# Tuning a minibinder against Ribonuclease VapC

The target was Ribonuclease VapC from a Betaproteobacteria bacterium.

Target sequence: MPGELVVDSGFLIGLFDETDPLHSRCRDFLRDYRGRFLTTEAVLTEALALLSHVQQSRCLDWLGDAAQAGLLIVDREPVDFRAVEKLARKYADQPMDFADASVVLLAHRSGIREILTADRRDFAVYRISGRTRFIDILAGDQ

Starting minibinder: MELTLEEYREEYEKNLRKLWKIAFDKLREIFDFIAEKGGNLTEEDKKKLAELKEKFKKFVKFRKSVEERLENGEPPKDLIEFLEQ

Predicted structure:
């Protein structure tokens, strides 16, 4: 029914850290978006580790409300460590952290190409499968 | 009135889209309330926030109830009555 987007840590950090350069864009997107958010535990762990304690509290509160309402879906598949390792080798020249790999694998399993990311350069290089590219939703002409 | 299977499905999907839209709007209202206060919530603000969250939770429960009943093949009378408000 509603649309779906994959979310990386940069969007969550941008949304809850008022000093982040992307804060206004993330907030404005959230105001207008009427779809579901898909993400991974690796993304959540990374985002929360980079937020202050106050920001973490607000983020967790929002995540809880969104998840309870089915507006946020956290990937429940067990980690495929061999797939992560293969991605890391494939992208040795554009290093992929664990959260990035989790997002690529989620996009592959879900068939969702649309991503909310702050890391425009990396996700322009990564491929979901074969030649399939991410669609960077926050990429306007920055 | 009497609905064909296809008309029933079309009415069902239309009404579910409205329920999901309302859920997004309510969650955004909560986010905006907190953002406007900059994290500095007075006791009055906390009371208002609790009211917003309670309305959100009640709506989510209603939406889930409607979805469950429609999966079981029940007519969506509650949904129609709600949306006519």
């Amino acid at each position: 029914m509603p649309g779906e987007l994959v979310v990386d840590s940069g969007f969550l950090i941008g949304l809850f850290d008022e000093t982040d350069p992307l804060h206004s864009r993330c907030r404005d997107f959230l105001r207008d978006y009427r779809g579901r958010f898909l993400t991974t535990e690796a993304v959540l762990t990374e985002a929360l580790a980079l937020l202050s304690h106050v920001q973490q509290s607000r983020c967790l509160d929002w995540l809880g409300d969104a998840a309870q309402a089915g507006l946020l879906i956290v990937d429940r598949e067990p980690v495929d460590f061999r797939a992560v390792e293969k991605l890391a080798r494939k992208y040795a020249d554009q290093p992929m952290d664990f959260a990035d790999a989790s997002v690529v694998l989620l996009a592959h399993r879900s068939g969702i190409r649309e991503i909310l990311t702050a890391d425009r350069r990396d996700f322009a290089v990564y491929r979901i499968s074969g030649r399939t590219r991410f669609i960077d939703i926050l990429a306007g002409d920055q | 009135m009497e609905l064909t299977l296809e008309e029933y499905r079309e009415e069902y999907e239309k009404n579910l889209r409205k329920l999901w839209k309302i859920a997004f709007d309510k969650l955004r209202e909560i986010f905006d309330f907190i953002a406007e206060k900059g994290g500095n919530l007075t006791e009055e603000d906390k009371k208002k926030l609790a009211e917003l969250k309670e309305k959100f939770k009640k709506f989510v429960k209603f939406r889930k109830s409607v979805e469950e009943r429609l999966e079981n093949g029940e007519p969506p009378k509650d949904l129609i009555e709600f949306l006519e408000q």

All binding effects described here came from computed structures, and none was measured at the bench.

## 1. V60→M

The starting design served as the first reference. Its V60, on helix 2, rested against the target's A69, and this variant lengthened it to methionine. Predicted affinity was far lower, and the calculation could no longer place the binder with confidence. A compact valine may fit a gap that is too tight for a longer side chain.

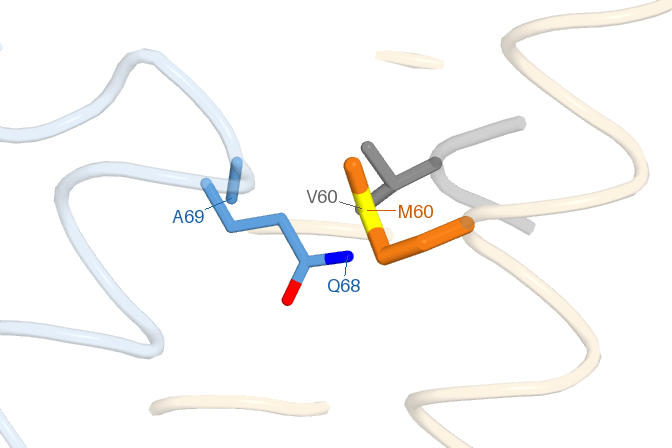
V60→M near target Q68 and A69, with the old side chain in gray, the new one in orange and target residues in blue. Throughout, dashed lines are the polar contacts of just the one model drawn; the discussion ignores those that don't recur across predictions.

## 2. R63→W

Further along helix 2, R63 donated a hydrogen bond to the backbone of target A69. With tryptophan in its place, the design was a poorer predicted binder. No reliable pose emerged, perhaps because a rigid indole could not reach the carbonyl as the flexible arginine had.

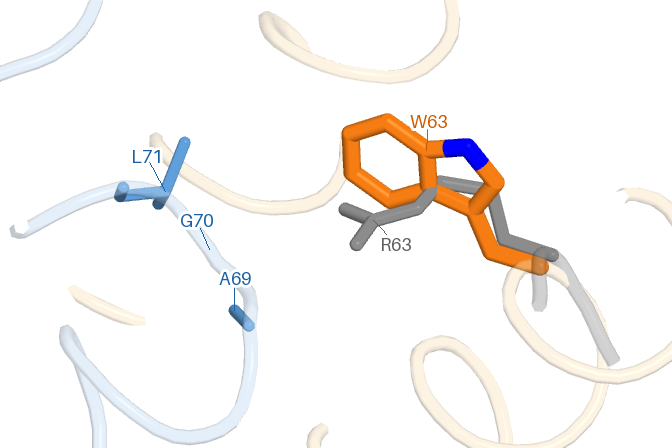
R63→W beside target A69, G70 and L71.

## 3. F31→L

On helix 1, F31 sat against a hydrophobic patch formed by the target's L15, F16, L30 and W62. Changing it to leucine was predicted to destabilize the complex greatly, and the binding geometry became uncertain. Leucine is also hydrophobic, so the patch probably needed the reach and flat face of the ring.

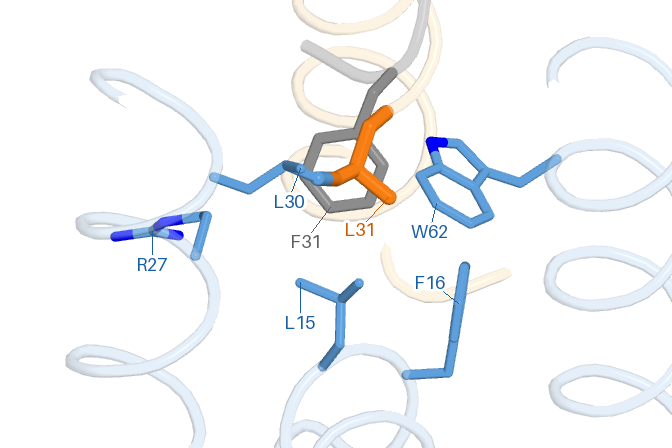
F31→L with target L15, F16, R27, L30 and W62.

## 4. L27→I

One turn earlier, binder L27 touched target W62, D65, A66 and L71. Its isomer isoleucine was disfavored by the calculation, which produced no trustworthy arrangement of the chains. With size unchanged, shape was the likely cause: isoleucine branches closer to the backbone and fills space differently.

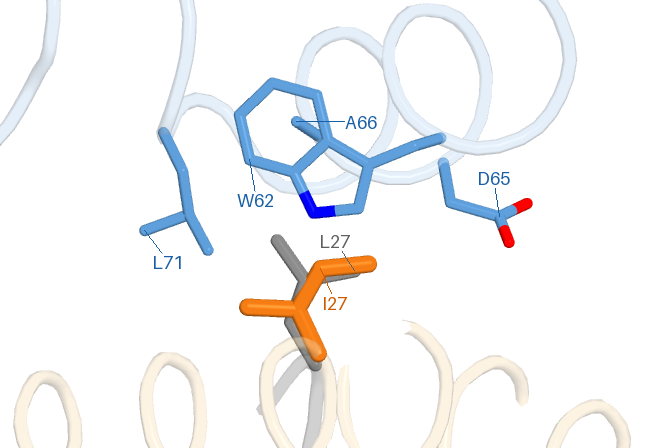
L27→I among target W62, D65, A66 and L71.

## 5. F56→L

F56, on helix 2, lay across target D65 and A69 and was replaced with leucine. Predicted affinity was essentially unchanged, so the starting design remained the reference.

The leucine kept the contact with A69 but not D65. Elsewhere, binder K21 and K53 gained packing against target R34 and D65 respectively, while binder K64 lost its hydrogen bond to the backbone of target Q68. These shifts may have cancelled out, and a ring seemed dispensable here.

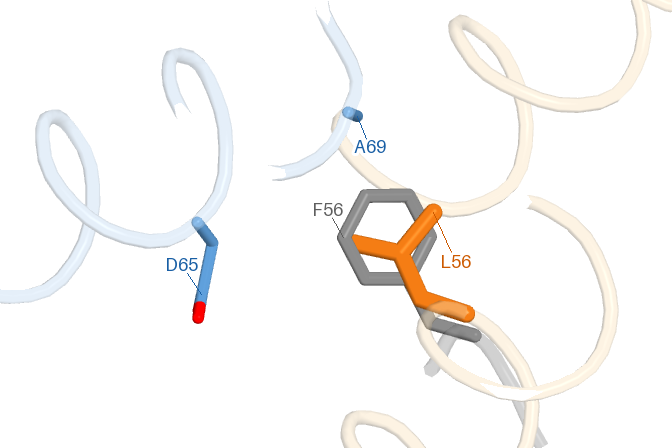
F56→L next to target D65 and A69.

## 6. W20→Y

In helix 1, W20 contacted the target's P2, R36, G70 and L71. Substituting tyrosine lowered predicted affinity and left the binder without a dependable pose. A single ring was possibly too small to bridge these separate stretches of the target chain.

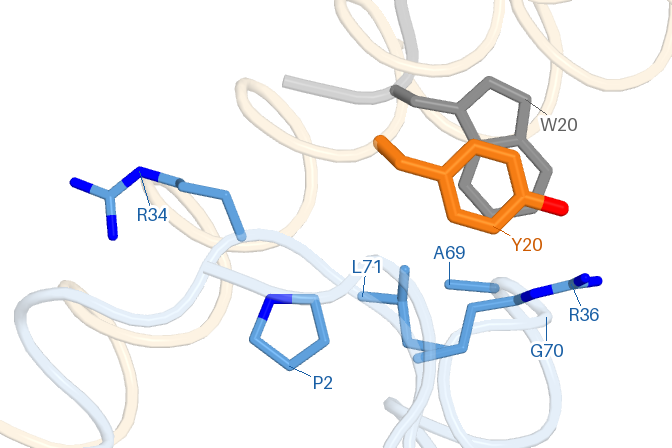
W20→Y with target P2, R34, R36, A69, G70 and L71.

## 7. L27→K

This variant put lysine at binder position 27, where leucine had met target W62, D65, A66 and L71. It was a much poorer predicted binder, with no convincing placement on the target. Although D65 offered an opposite charge, the other neighbors were nonpolar, and burying a lysine among them probably cost more than a salt bridge could repay.

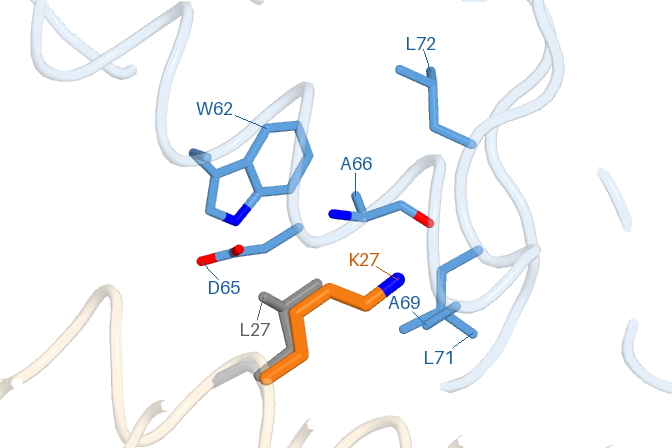
L27→K, overlaid on the reference pose, with target W62, D65, A66, A69, L71 and L72.

## 8. F24→L

F24, on helix 1, nestled among the target's loop residues P2, R34, G35 and L71. The calculation strongly disfavored leucine at this position and did not settle on a binding mode. The smaller side chain may have left too much of the space between the loops empty.

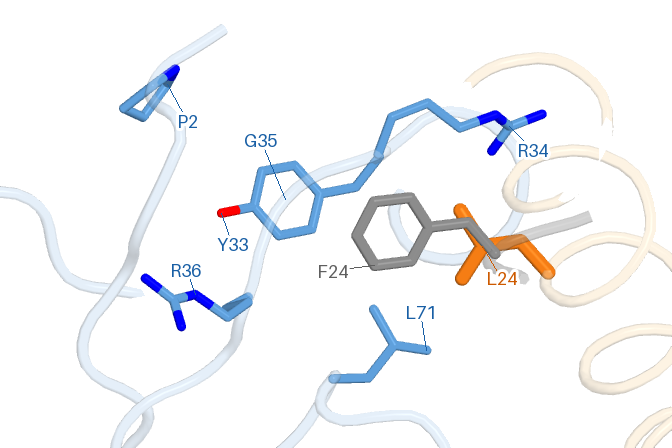
F24→L amid target P2, Y33, R34, G35, R36 and L71.

## 9. E13→M

E13, earlier in helix 1, had no consistent contact with the target and was changed to methionine. Predicted affinity fell sharply, and the pose became unreliable. The interface contacts did not explain this result.

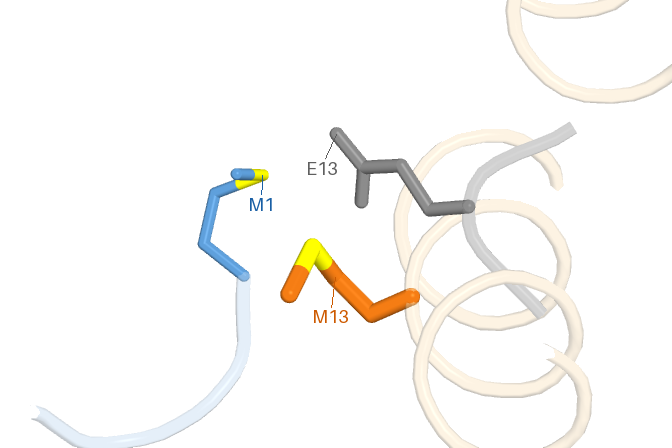
E13→M shown with target M1.

## 10. L16→W

Binder L16, also on helix 1, only grazed the target's M1. Enlarging it to tryptophan made no appreciable difference to predicted binding, and the mutation was not kept. The indole did lie against target M1 and P2, but chain ends are often mobile, so covering this one may have been worth little.

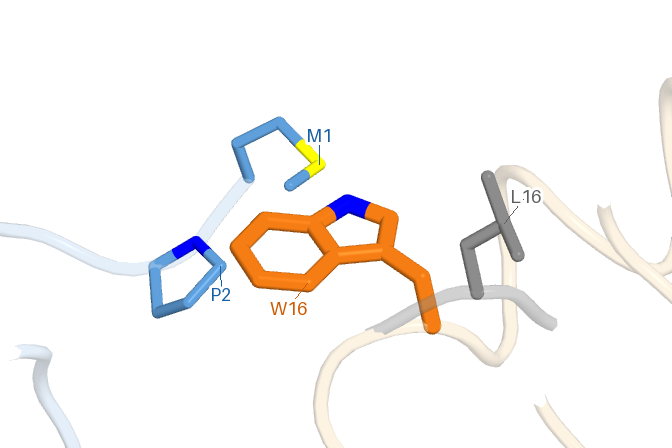
L16→W beside target M1 and P2.

## 11. F24→Y

Here tyrosine added a hydroxyl to binder F24, the ring that touched target P2, R34, G35 and L71. The mutation was predicted to destabilize the complex. Without a well-defined pose the reason was uncertain, but the hydroxyl may have entered a nonpolar space with no hydrogen-bonding partner.

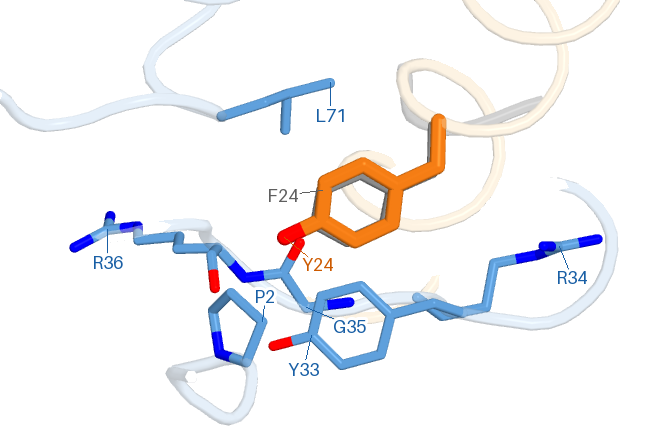
F24→Y with target P2, Y33, R34, G35, R36 and L71.

## 12. K53→A

From helix 2, K53 formed salt bridges with the target's D61 and D65. Trimming it to alanine gave a far poorer predicted binder, whose position on the target was unresolved. The two aspartates lie a helical turn apart, and a positive charge between them likely helped anchor helix 2.

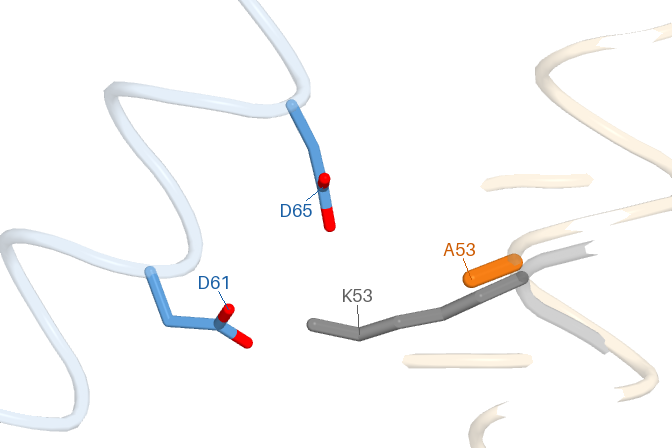
K53→A, overlaid on the reference pose, with target D61 and D65.

## 13. R28→N

Binder R28, on helix 1, leaned on target R31 and hydrogen-bonded to its backbone, while lying close to the like-charged target R34. Replacing it with asparagine raised predicted affinity, and this variant became the reference.

N28 bonded to the backbone of target L30 instead. Nearby, binder K21 came to rest on target R34, binder F24 traded target P2 for F37, and binder L27 lost touch with target D65 and L71. The neutral amide plausibly relieved charge repulsion while still offering a hydrogen bond.

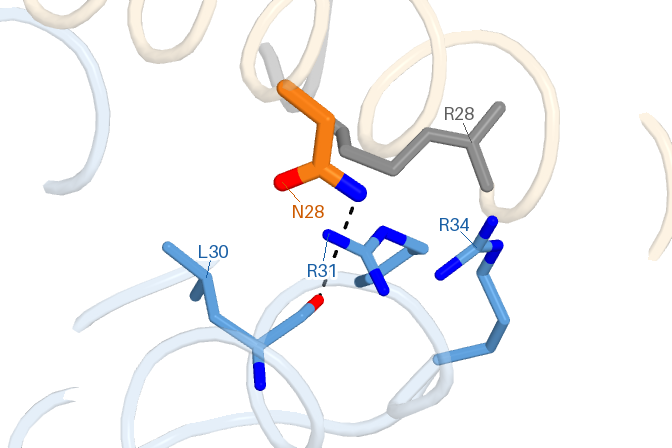
R28→N near target L30, R31 and R34.

## 14. D25→F

With N28 in place, binder D25 on helix 1 formed a salt bridge with target R34. A phenylalanine here was disfavored by the calculation, so the aspartate stayed. The ring found no lasting partner on the target. Binder L27 regained its contact with target L71, but that apparently could not make up for the missing charge pair.

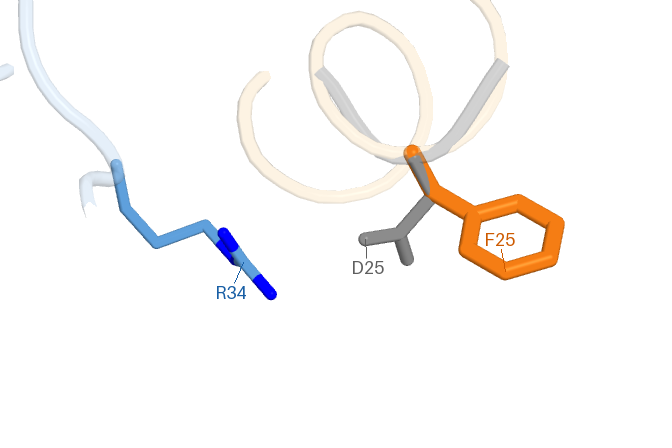
D25→F beside target R34.

## 15. F24→W

In the reference, binder F24 now touched target R34, G35, F37 and L71. Exchanging it for tryptophan was predicted to stabilize the complex, and the mutation joined N28 in the reference.

W24 kept those neighbors, reached target L30, Y33 and W62, and hydrogen-bonded to the backbone of G35. Binder W20 also gained packing on target G35 and hydrogen bonds to the backbones of R34 and G35. The indole seemed to supply both the bulk that leucine lacked and a better-placed donor than tyrosine's, although those two had been tried before N28 was introduced.

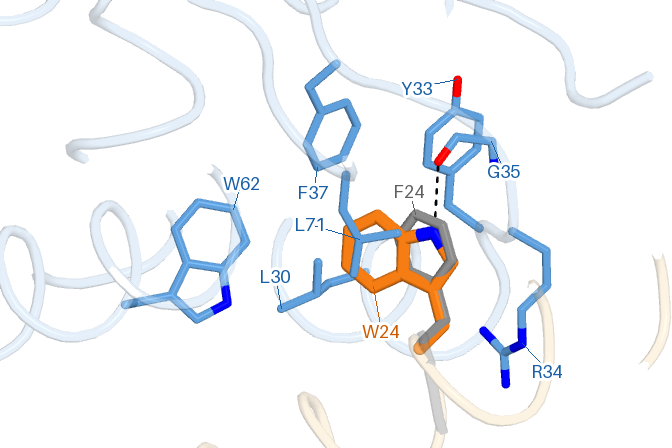
F24→W among target L30, Y33, R34, G35, F37, W62 and L71.

## 16. R63→K

Binder R63, on helix 2, still hydrogen-bonded to the backbone of target A69, and this variant swapped it for lysine. It was a better predicted binder and became the reference.

K63 preserved the bond, and binder V60 picked up a contact with target Q68. Meanwhile, binder W20 lost its hydrogen bonds to the target backbone at R34 and G35, and binder W24 stopped packing against G35. A slimmer donor may have let helix 2 sit more snugly, consistent with bulky tryptophan faring poorly here, but this mix of gains and losses offered no firm explanation.

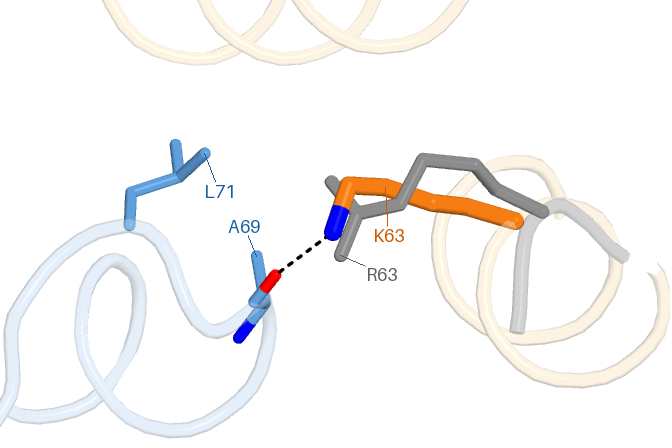
R63→K next to target A69 and L71.

## What the predictions favored

The best design carried F24→W, R28→N and R63→K. Its predicted affinity was far higher than that of the starting design, and its interface was modelled with confidence.

Final sequence: MELTLEEYREEYEKNLRKLWKIAWDKLNEIFDFIAEKGGNLTEEDKKKLAELKEKFKKFVKFKKSVEERLENGEPPKDLIEFLEQ

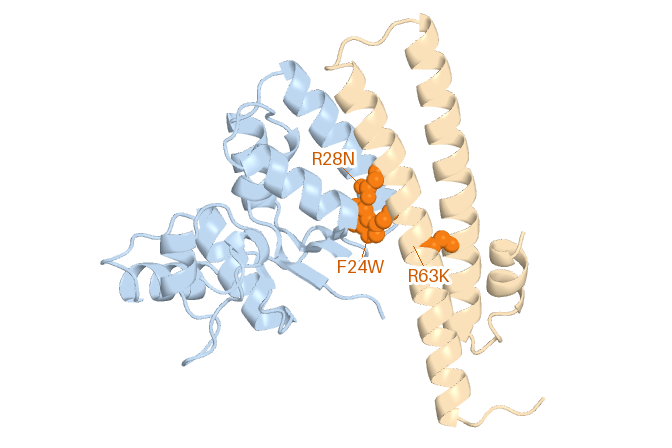
The whole final complex, with the target in pale blue, the binder in pale orange and the mutated side chains W24, N28 and K63 as orange spheres.

Along binder helix 1, the predictions favored a ridge of large hydrophobic side chains: W20 spanning the target's P2, R36 and L71, W24 reaching F37 and W62 while bonding to the G35 backbone, L27 against W62 and A66, and F31 over L15, F16 and L30. Beside the target's R31 and R34, they preferred neutral or acidic partners. Binder N28 bonded to the backbone there, while D25 and the unmutated D32 formed salt bridges with R34 and R31 respectively.

On helix 2, they favored a positive charge at position 53 for target D61 and D65, a compact valine at 60, and a slender lysine at 63 for the backbone of target A69. Position 56 accepted either phenylalanine or leucine.

The changes to avoid, by these predictions, were shrinking the aromatics at binder positions 20, 24 and 31, putting tyrosine at 24, introducing charge or early branching at 27, and adding bulk at 60 or 63. The calculation also disfavored methionine at 13, for no visible reason, along with removing the salt bridges at 25 and 53 or leaving an arginine at 28 facing the target's own arginines.